Editing a nanobody against Haloferax ThiS

The surface this nanobody covers on the sulfur carrier protein ThiS from Haloferax is a helical stretch with a loop on either side. Small hydrophobic residues lie in the middle, with acidic side chains and arginines around them.

Target sequence: MQVTVYGPLRSAAGGKTVDVAPSGATVRDLLDAFVARHPSAETHLYDESGGVRPSVRVMVGARKAALDDAIPDGEPVKLFPAMRGG

Starting nanobody: QVQLQESGGGLVQPGGSLRLSCAASGSDSSMRIVGWYRQVPGKERELVATIDINGGTDFADSARGRFTISRGNAKNTVYLQMNNLKPEDTAVYYCWSLFENQPRRGTWGQGTQVTVSS

Co-folded model of the target and the binder:
Amino acid sequence: MQVTVYGPLRSAAGGKTVDVAPSGATVRDLLDAFVARHPSAETHLYDESGGVRPSVRVMVGARKAALDDAIPDGEPVKLFPAMRGG
Amino acid sequence: QVQLQESGGGLVQPGGSLRLSCAASGSDSSMRIVGWYRQVPGKERELVATIDINGGTDFADSARGRFTISRGNAKNTVYLQMNNLKPEDTAVYYCWSLFENQPRRGTWGQGTQVTVSS
């Protein structure tokens, strides 16, 4: 599954897109796989308690997705870190 | 609380093999996703391999074809089998995991040294 990343996530991932292989179909599974691939991204996505930072957005198609939302096959996925545009 | 312990590191000649182990302990120690990472002094940790709860694997390009990752049957253990080792594989190897029923912050092990030297 290919994910488009933005802001400081591009530096953490070394590019604009990242291929990840999540263990399940949810946004939660996608984030887990992404952080496993790029652990330095953890601080841009999660607070110290392990919660997703409030300004982080996962877009599936044109919709902001919640952690337990499923990601349908073929839907474009975009990941925006905290502090977009400052 | 959960903890990870790596073992199996050591000194090996180029072309040799090592098997690293990562064992989880503590209550609710089911590992959802496990990664092996390595770090050379002065550099950031880099991904080597991951295995998910369903047994799906992924590898960094530097490891693909030479390393395999598997789950053990006992007590939330994961193995990294490293074959055809090269001097550039010399590093401290760390295990990292996300656990079921835990905050979405990964847990790191303490690391095990792998040295490949002729």

Both chains are numbered sequentially, with no antibody numbering scheme. All structures and outcomes here are computed, and none is measured. Each design edits the parent sequence, meaning the best binder so far, and edits carry forward only where I say so.

1. The first edit is glutamine in place of Asp58, a CDR2 residue that forms a salt bridge with the target's Arg37. With this edit, predicted affinity stays about where it was. Gln58 hydrogen-bonds to the same arginine, so a neutral polar partner seems adequate here.

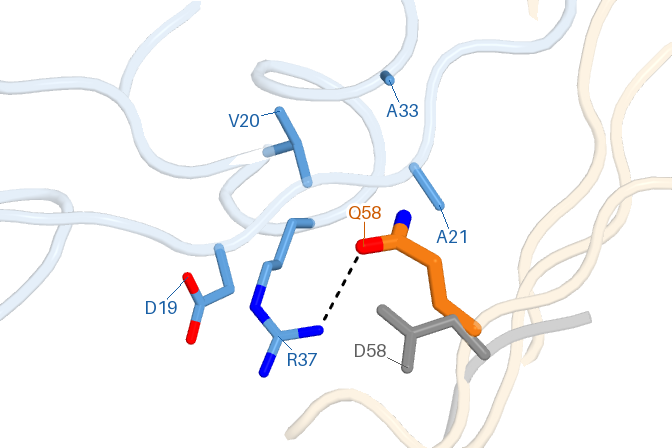
Glutamine in place of Asp58 near the target's Arg37 and Ala33, with the old side chain gray, the new one orange and target residues blue. The close-ups each come from a single predicted structure, whose polar contacts are dashed; the description keeps to bonds found in a majority of the models.

2. Next is tyrosine in place of Asn54, a CDR2 residue that only grazes the target's Ser23. The predicted binding outcome against the parent sequence is a gain. Tyr54 lies across the target's Ser23, Gly24 and Asp29, and its broad ring probably covers surface that asparagine could hardly reach. The edit is kept.

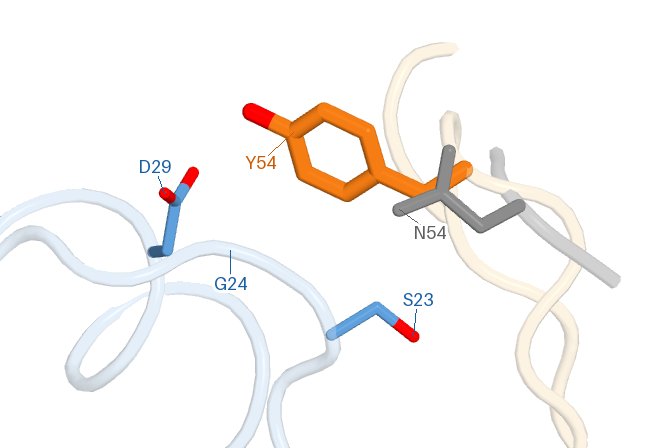
Tyrosine in place of Asn54, with the target's Ser23, Gly24 and Asp29.

3. This design has asparagine in place of Arg104 in CDR3. The arginine rests against the target's Tyr46 and Gly50, close to the like charge of its Arg28. Computed affinity roughly matches the parent sequence. Asn104 keeps both resting contacts and hydrogen-bonds to the Gly50 backbone, while the binder's Arg105 trades the target's Glu42 for the Glu48 backbone. Any relief of repulsion apparently brings little net benefit.

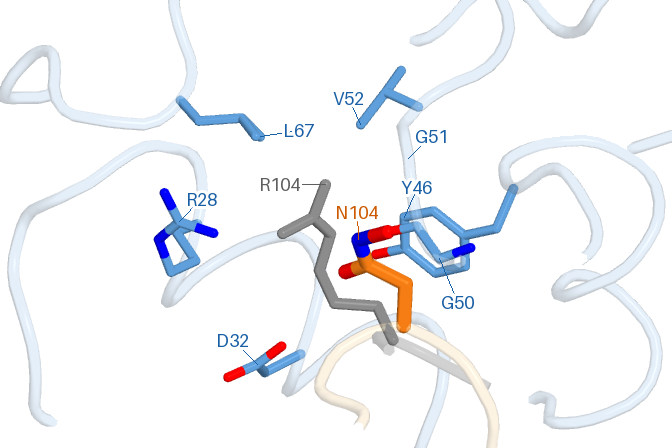
Asparagine in place of Arg104, with the target's Arg28, Tyr46 and Gly50.

4. Here we have glutamate in place of Pro103, which touches the target's Ser49, and glycine in place of Arg104, which touches its Tyr46 and Gly50. With the pair, modelled affinity hardly moves. Glu103 forms a salt bridge with the target's Arg28 and meets Gly51, while Gly104 bonds backbone to backbone with Gly50. These gains may just offset the lost Ser49 and Tyr46 contacts.

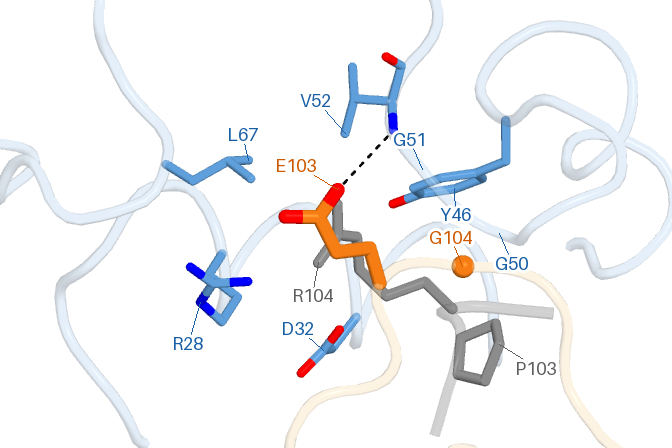
Glutamate in place of Pro103 and glycine in place of Arg104, with the target's Arg28, Tyr46, Gly50 and Gly51.

5. Now take tyrosine in place of Thr50 in CDR2 and lysine in place of Trp96 in CDR3. The threonine brushes the target's Ala36, and the tryptophan sits against its Val35 and Ala36. The predicted outcome is a gain over the parent sequence. Tyr50 covers the target's Ala33, Ala36 and Arg37, and Lys96 forms a salt bridge with Glu42. The binder's Phe59 and Arg104 gain backbone hydrogen bonds to the target's Arg37 and Gly50 respectively, though binder Arg64 now nears the like-charged Arg37. Broader helix coverage and the new charge pair could both help, and the edits go forward together.

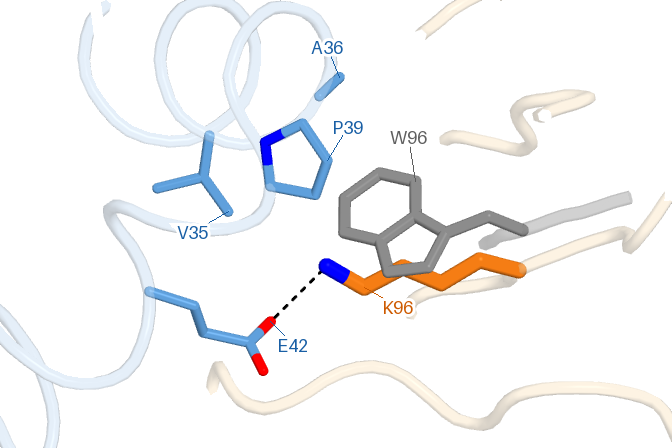
Lysine in place of Trp96, with the target's Val35, Ala36, Pro39 and Glu42.

6. This design combines isoleucine in place of Lys96, the partner of the target's Glu42, with leucine in place of Arg105. That arginine lies along the target's Glu42, Thr43, Tyr46 and Asp47, bonding to the backbone of the last two, near its Arg53. Predicted affinity is far below the parent sequence. The model cannot place the binder reliably, so new contacts are unknown. Removing both positive charges beside an acidic patch is a plausible cause.

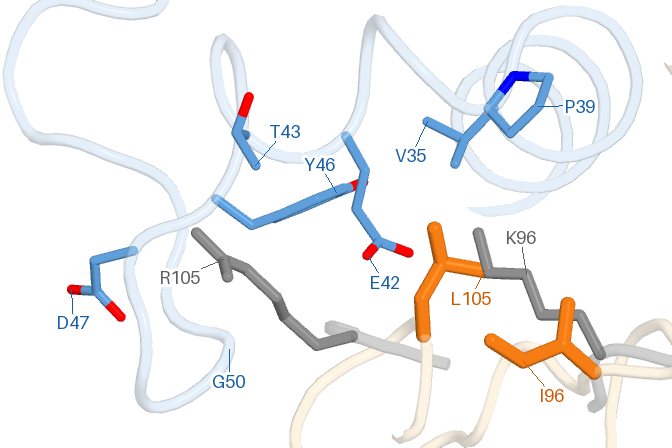
Isoleucine in place of Lys96 and leucine in place of Arg105, overlaid on the parent pose with the target's Glu42, Tyr46 and Asp47.

7. The edit is aspartate in place of Ile33, a CDR1 residue resting on the target's Ala36. With it, predicted affinity falls sharply, and no trustworthy complex emerges. A carboxylate probably fits poorly against alanine's methyl group, especially with the target's Asp32 nearby.

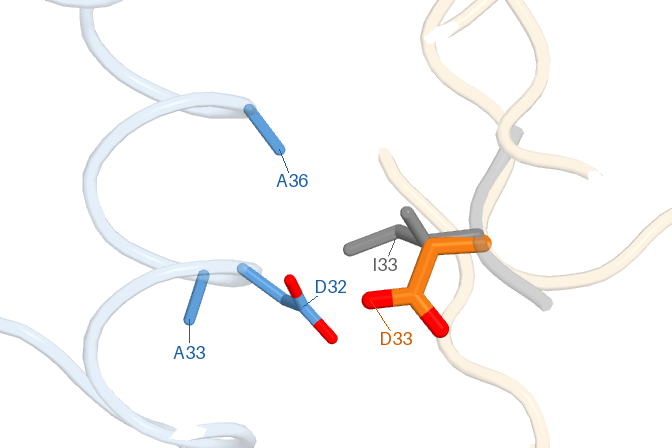
Aspartate in place of Ile33, overlaid on the parent pose with the target's Asp32, Ala33 and Ala36.

8. Two reversions, asparagine in place of Tyr54 and tryptophan in place of Lys96, come with histidine in place of Arg104. On the target, Tyr54 covers Ser23, Gly24 and Asp29, now hydrogen-bonding to the last; Lys96 pairs with Glu42; and Arg104 holds Tyr46 and Gly50. The computed outcome is a loss. Trp96 returns to the target's Val35 and Ala36, but Asn54 and His104 only skim their loops, and the binder's Arg32 loses a salt bridge to the target's Asp29. The cost may be spread over all three edits.

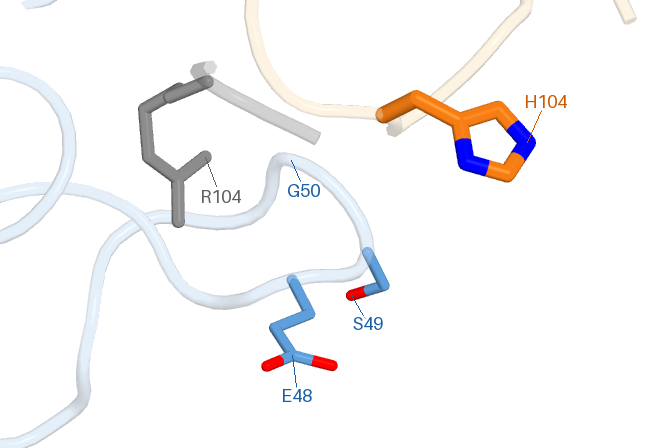
Histidine in place of Arg104, with the parent overlaid on the new pose beside the target's Glu48, Ser49 and Gly50.

9. This one has lysine in place of Ile53, asparagine in place of Arg104 and lysine in place of Arg105. Ile53 in CDR2 has no lasting target contact, while the arginines line the target from Glu42 to Gly50. Predicted affinity is about level with the parent sequence. Lys53 and Lys105 just reach the target's Asp29 and Glu48 respectively, and Asn104 keeps Tyr46. The binder's Arg32 and Pro103 lose the target's Asp29 and Ser49. The thinner contacts do not explain the unchanged result.

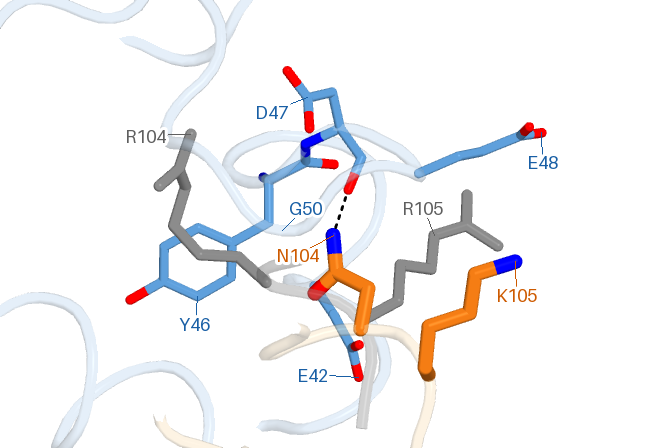
Asparagine in place of Arg104 and lysine in place of Arg105, with the parent overlaid on the new pose beside the target's Glu42, Tyr46 and Glu48.

10. The edits are alanine in place of Val34, threonine in place of Tyr50 and histidine in place of Arg104. Val34 in CDR1 makes no steady contact, Tyr50 covers the target's Ala33, Ala36 and Arg37, and Arg104 holds its Tyr46 and Gly50. With these, modelled affinity falls. Thr50 retains only Ala36, His104 has little grip on the loop, and Ala34 stays out of contact. The binder's Arg32 and Pro103 lose contacts too. Reduced coverage is a likely reason, but His104 also appears in design 8, so neither result isolates a reversion.

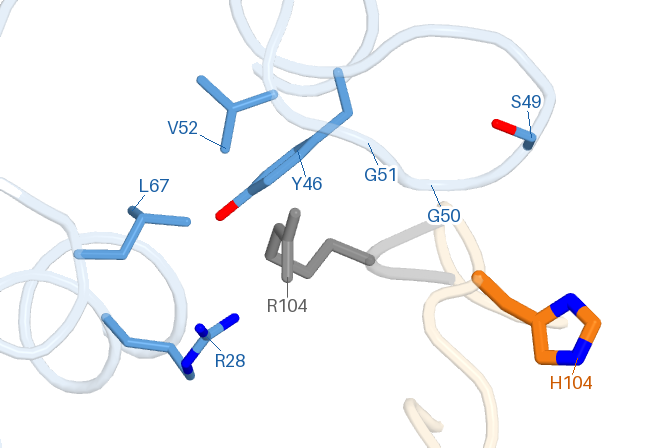
Histidine in place of Arg104, with the target's Tyr46, Ser49 and Gly50.

11. Here glycine in place of Gln102, a CDR3 residue with no steady contact, joins asparagine in place of Arg104 and lysine in place of Arg105. The arginines again start along the target's Glu42 to Gly50 stretch. The predicted outcome is a gain. Asn104 hydrogen-bonds to the target's Arg28 and the Gly50 backbone while resting on Tyr46, and Lys105 lies against Glu42 and Glu48. The binder's Arg32 and Pro103 give up the target's Asp29 and Ser49. Gly102 makes no steady contact, but its flexibility may help the loop settle. That is only an inference, since design 9, with the same edits at 104 and 105, also carries Lys53. All three edits enter the parent sequence.

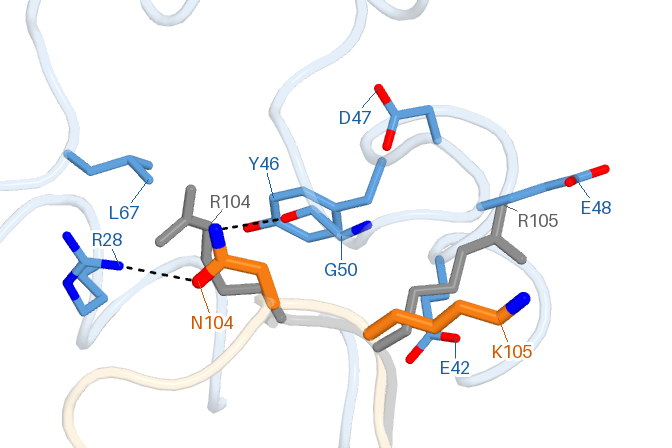
Asparagine in place of Arg104 and lysine in place of Arg105, with the target's Arg28, Glu42, Tyr46, Glu48 and Gly50.

12. Next come lysine in place of Arg32 in CDR1 and isoleucine in place of Phe59 in CDR2. The arginine forms a salt bridge with the target's Asp32 and leans on its Arg28, while the Phe59 backbone bonds to its Arg37. Computed affinity is far lower than for the parent sequence, with no dependable binding position. Lysine may not reproduce arginine's flat, branched tip, or isoleucine may disturb the local backbone.

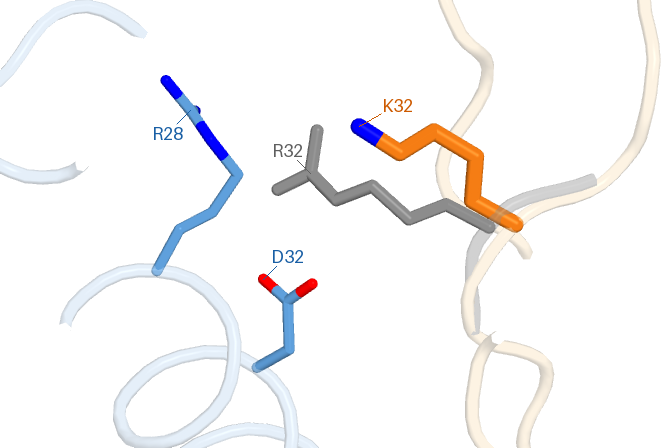
Lysine in place of Arg32, overlaid on the parent pose with the target's Arg28 and Asp32.

13. This design puts asparagine in place of Arg32, the partner of the target's Asp32, and tryptophan in place of Tyr50, which covers its Ala33 and Ala36. With both, predicted affinity drops steeply, and the binder's placement is uncertain. Asparagine cannot form the salt bridge and tryptophan may crowd the helix, so either could be responsible.

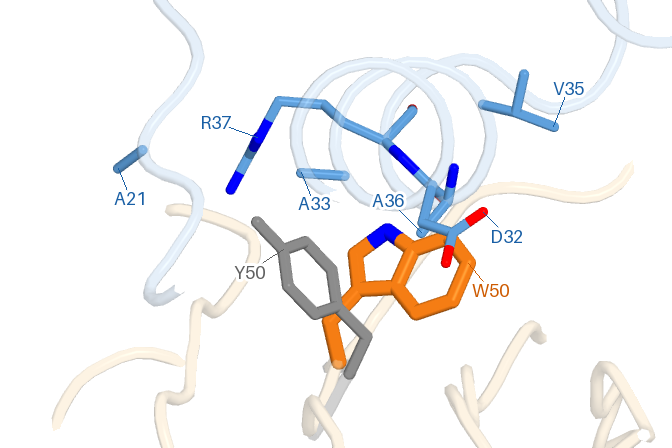
Tryptophan in place of Tyr50, overlaid on the parent pose with the target's Ala33, Ala36 and Arg37.

14. The single edit is tryptophan in place of Phe59, whose backbone bonds to the target's Arg37. The modelled outcome is a loss. The bond survives, and the binder's Arg64 is no longer close to Arg37, which should if anything help. The contacts leave this result unexplained.

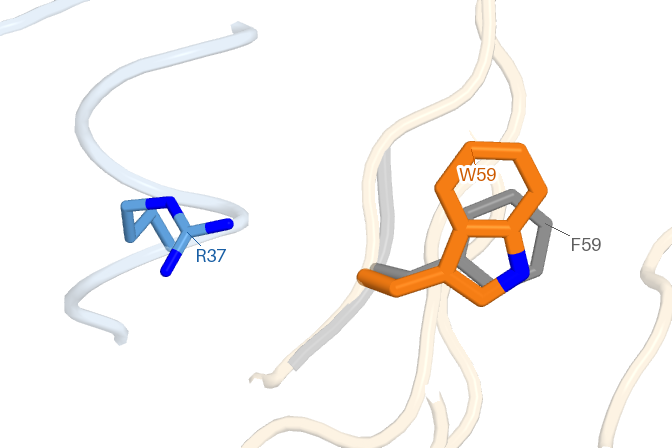
Tryptophan in place of Phe59, with the target's Arg37.

15. Tryptophan in place of Phe59, beside the target's Arg37, now comes with tryptophan in place of Ile33, which touches its Asp32 and Ala36. Predicted affinity is far below the parent sequence. Both positions keep their partners, but the binder's Arg32 stops leaning on the target's Arg28. The drop exceeds that for Trp59 alone, suggesting that Trp33 is too bulky.

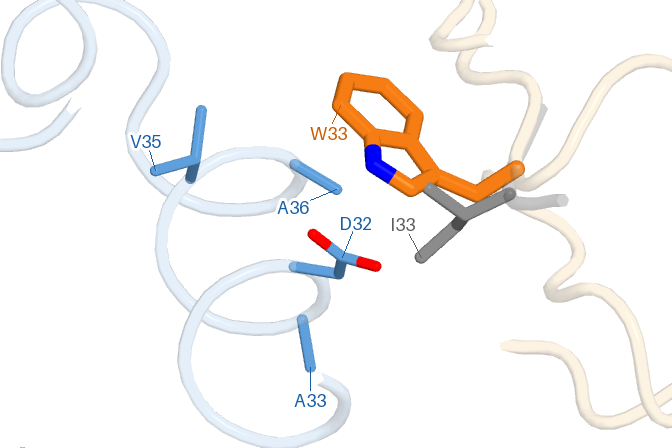
Tryptophan in place of Ile33, with the target's Asp32, Val35 and Ala36.

16. The edit is isoleucine in place of Pro103, which lightly contacts the target's Ser49 and Gly50. With it, computed affinity falls a long way. Ile103 sits against Gly50, but the binder's Arg32 and Asn104 both lose the target's Arg28. A bulky, branched residue may reshape this loop. Proline need not be essential, since design 4 tolerates glutamate here, albeit beside Gly104.

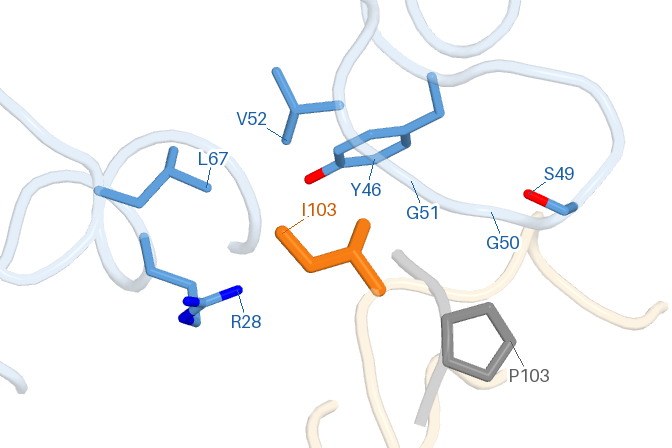
Isoleucine in place of Pro103, with the target's Arg28, Ser49 and Gly50.

17. This design has valine in place of Tyr50, tryptophan in place of Phe59 and valine in place of Asn104. On the target, Tyr50 covers Ala33 and Ala36, Phe59 bonds to Arg37, and Asn104 engages Arg28, Tyr46 and Gly50. The predicted outcome is a large loss, without a credible docked structure. Trp59 is already unfavorable alone, and the valines probably add to that by giving up ring coverage and side-chain hydrogen bonds.

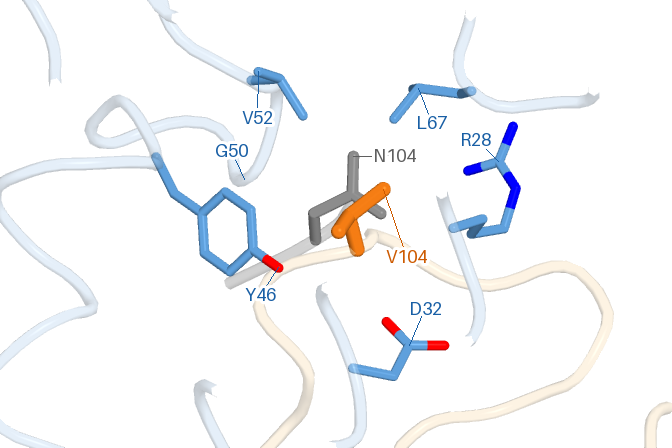
Valine in place of Asn104, overlaid on the parent pose with the target's Arg28, Tyr46 and Gly50.

18. In CDR3, we have methionine in place of Leu98, which grazes the target's Asp32, and proline in place of Gly106, whose backbone bonds to its Glu42. Modelled affinity is far lower than for the parent sequence. Met98 makes only glancing contacts, and Pro106 touches Glu42 without the hydrogen bond. Asn104 loses the target's Arg28, and Lys105 leaves its resting place on Glu42 and Glu48 for a bond to the Glu48 backbone. Proline's rigidity and missing amide hydrogen are plausible causes, though methionine may contribute.

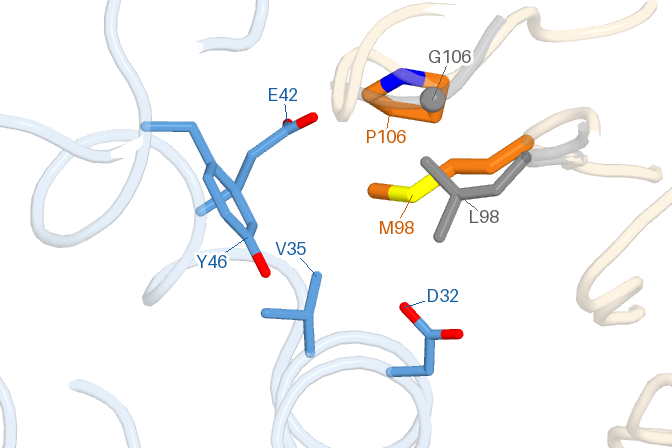
Methionine in place of Leu98 and proline in place of Gly106, with the target's Asp32, Val35, Glu42 and Tyr46.

The best overall is design 11, carrying Tyr50, Tyr54, Lys96, Gly102, Asn104 and Lys105. It is predicted to bind far better than the starting nanobody, with a confidently modelled interface.

Final sequence: QVQLQESGGGLVQPGGSLRLSCAASGSDSSMRIVGWYRQVPGKERELVAYIDIYGGTDFADSARGRFTISRGNAKNTVYLQMNNLKPEDTAVYYCKSLFENGPNKGTWGQGTQVTVSS

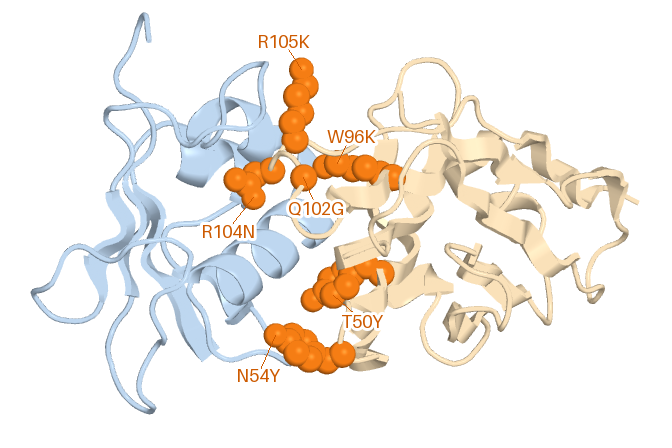
The final complex, with the target pale blue, the binder pale orange and side chains that differ from the start as orange spheres.

For this target, the predictions favor close hydrophobic coverage of the helix. The binder's Ile33 and Tyr50 cover the target's Ala36 and its neighbors, while framework Tyr37 and Leu47 meet the target's Pro39 and Arg37 respectively. A tyrosine at binder position 54 extends coverage to the target's Ser23, Gly24 and Asp29, and is the only edit shown to help on its own.

Around that center, they favor matched polar groups: binder Arg32 for the target's Asp32, Lys96 and a basic residue at 105 for its Glu42, and aspartate or glutamine at 58 for its Arg37. In CDR3, Asn104 suits the target's Arg28 and Gly50 when accompanied by Gly102 and Lys105, and Gly106 offers its backbone to Glu42.

The edits to avoid on these predictions are aspartate or tryptophan at binder position 33, tryptophan at 59 and isoleucine at 103. Replacing Arg32 or Tyr50, removing both charges at 96 and 105, histidine at 104 and proline at 106 also look risky, although that evidence comes only from combined edits.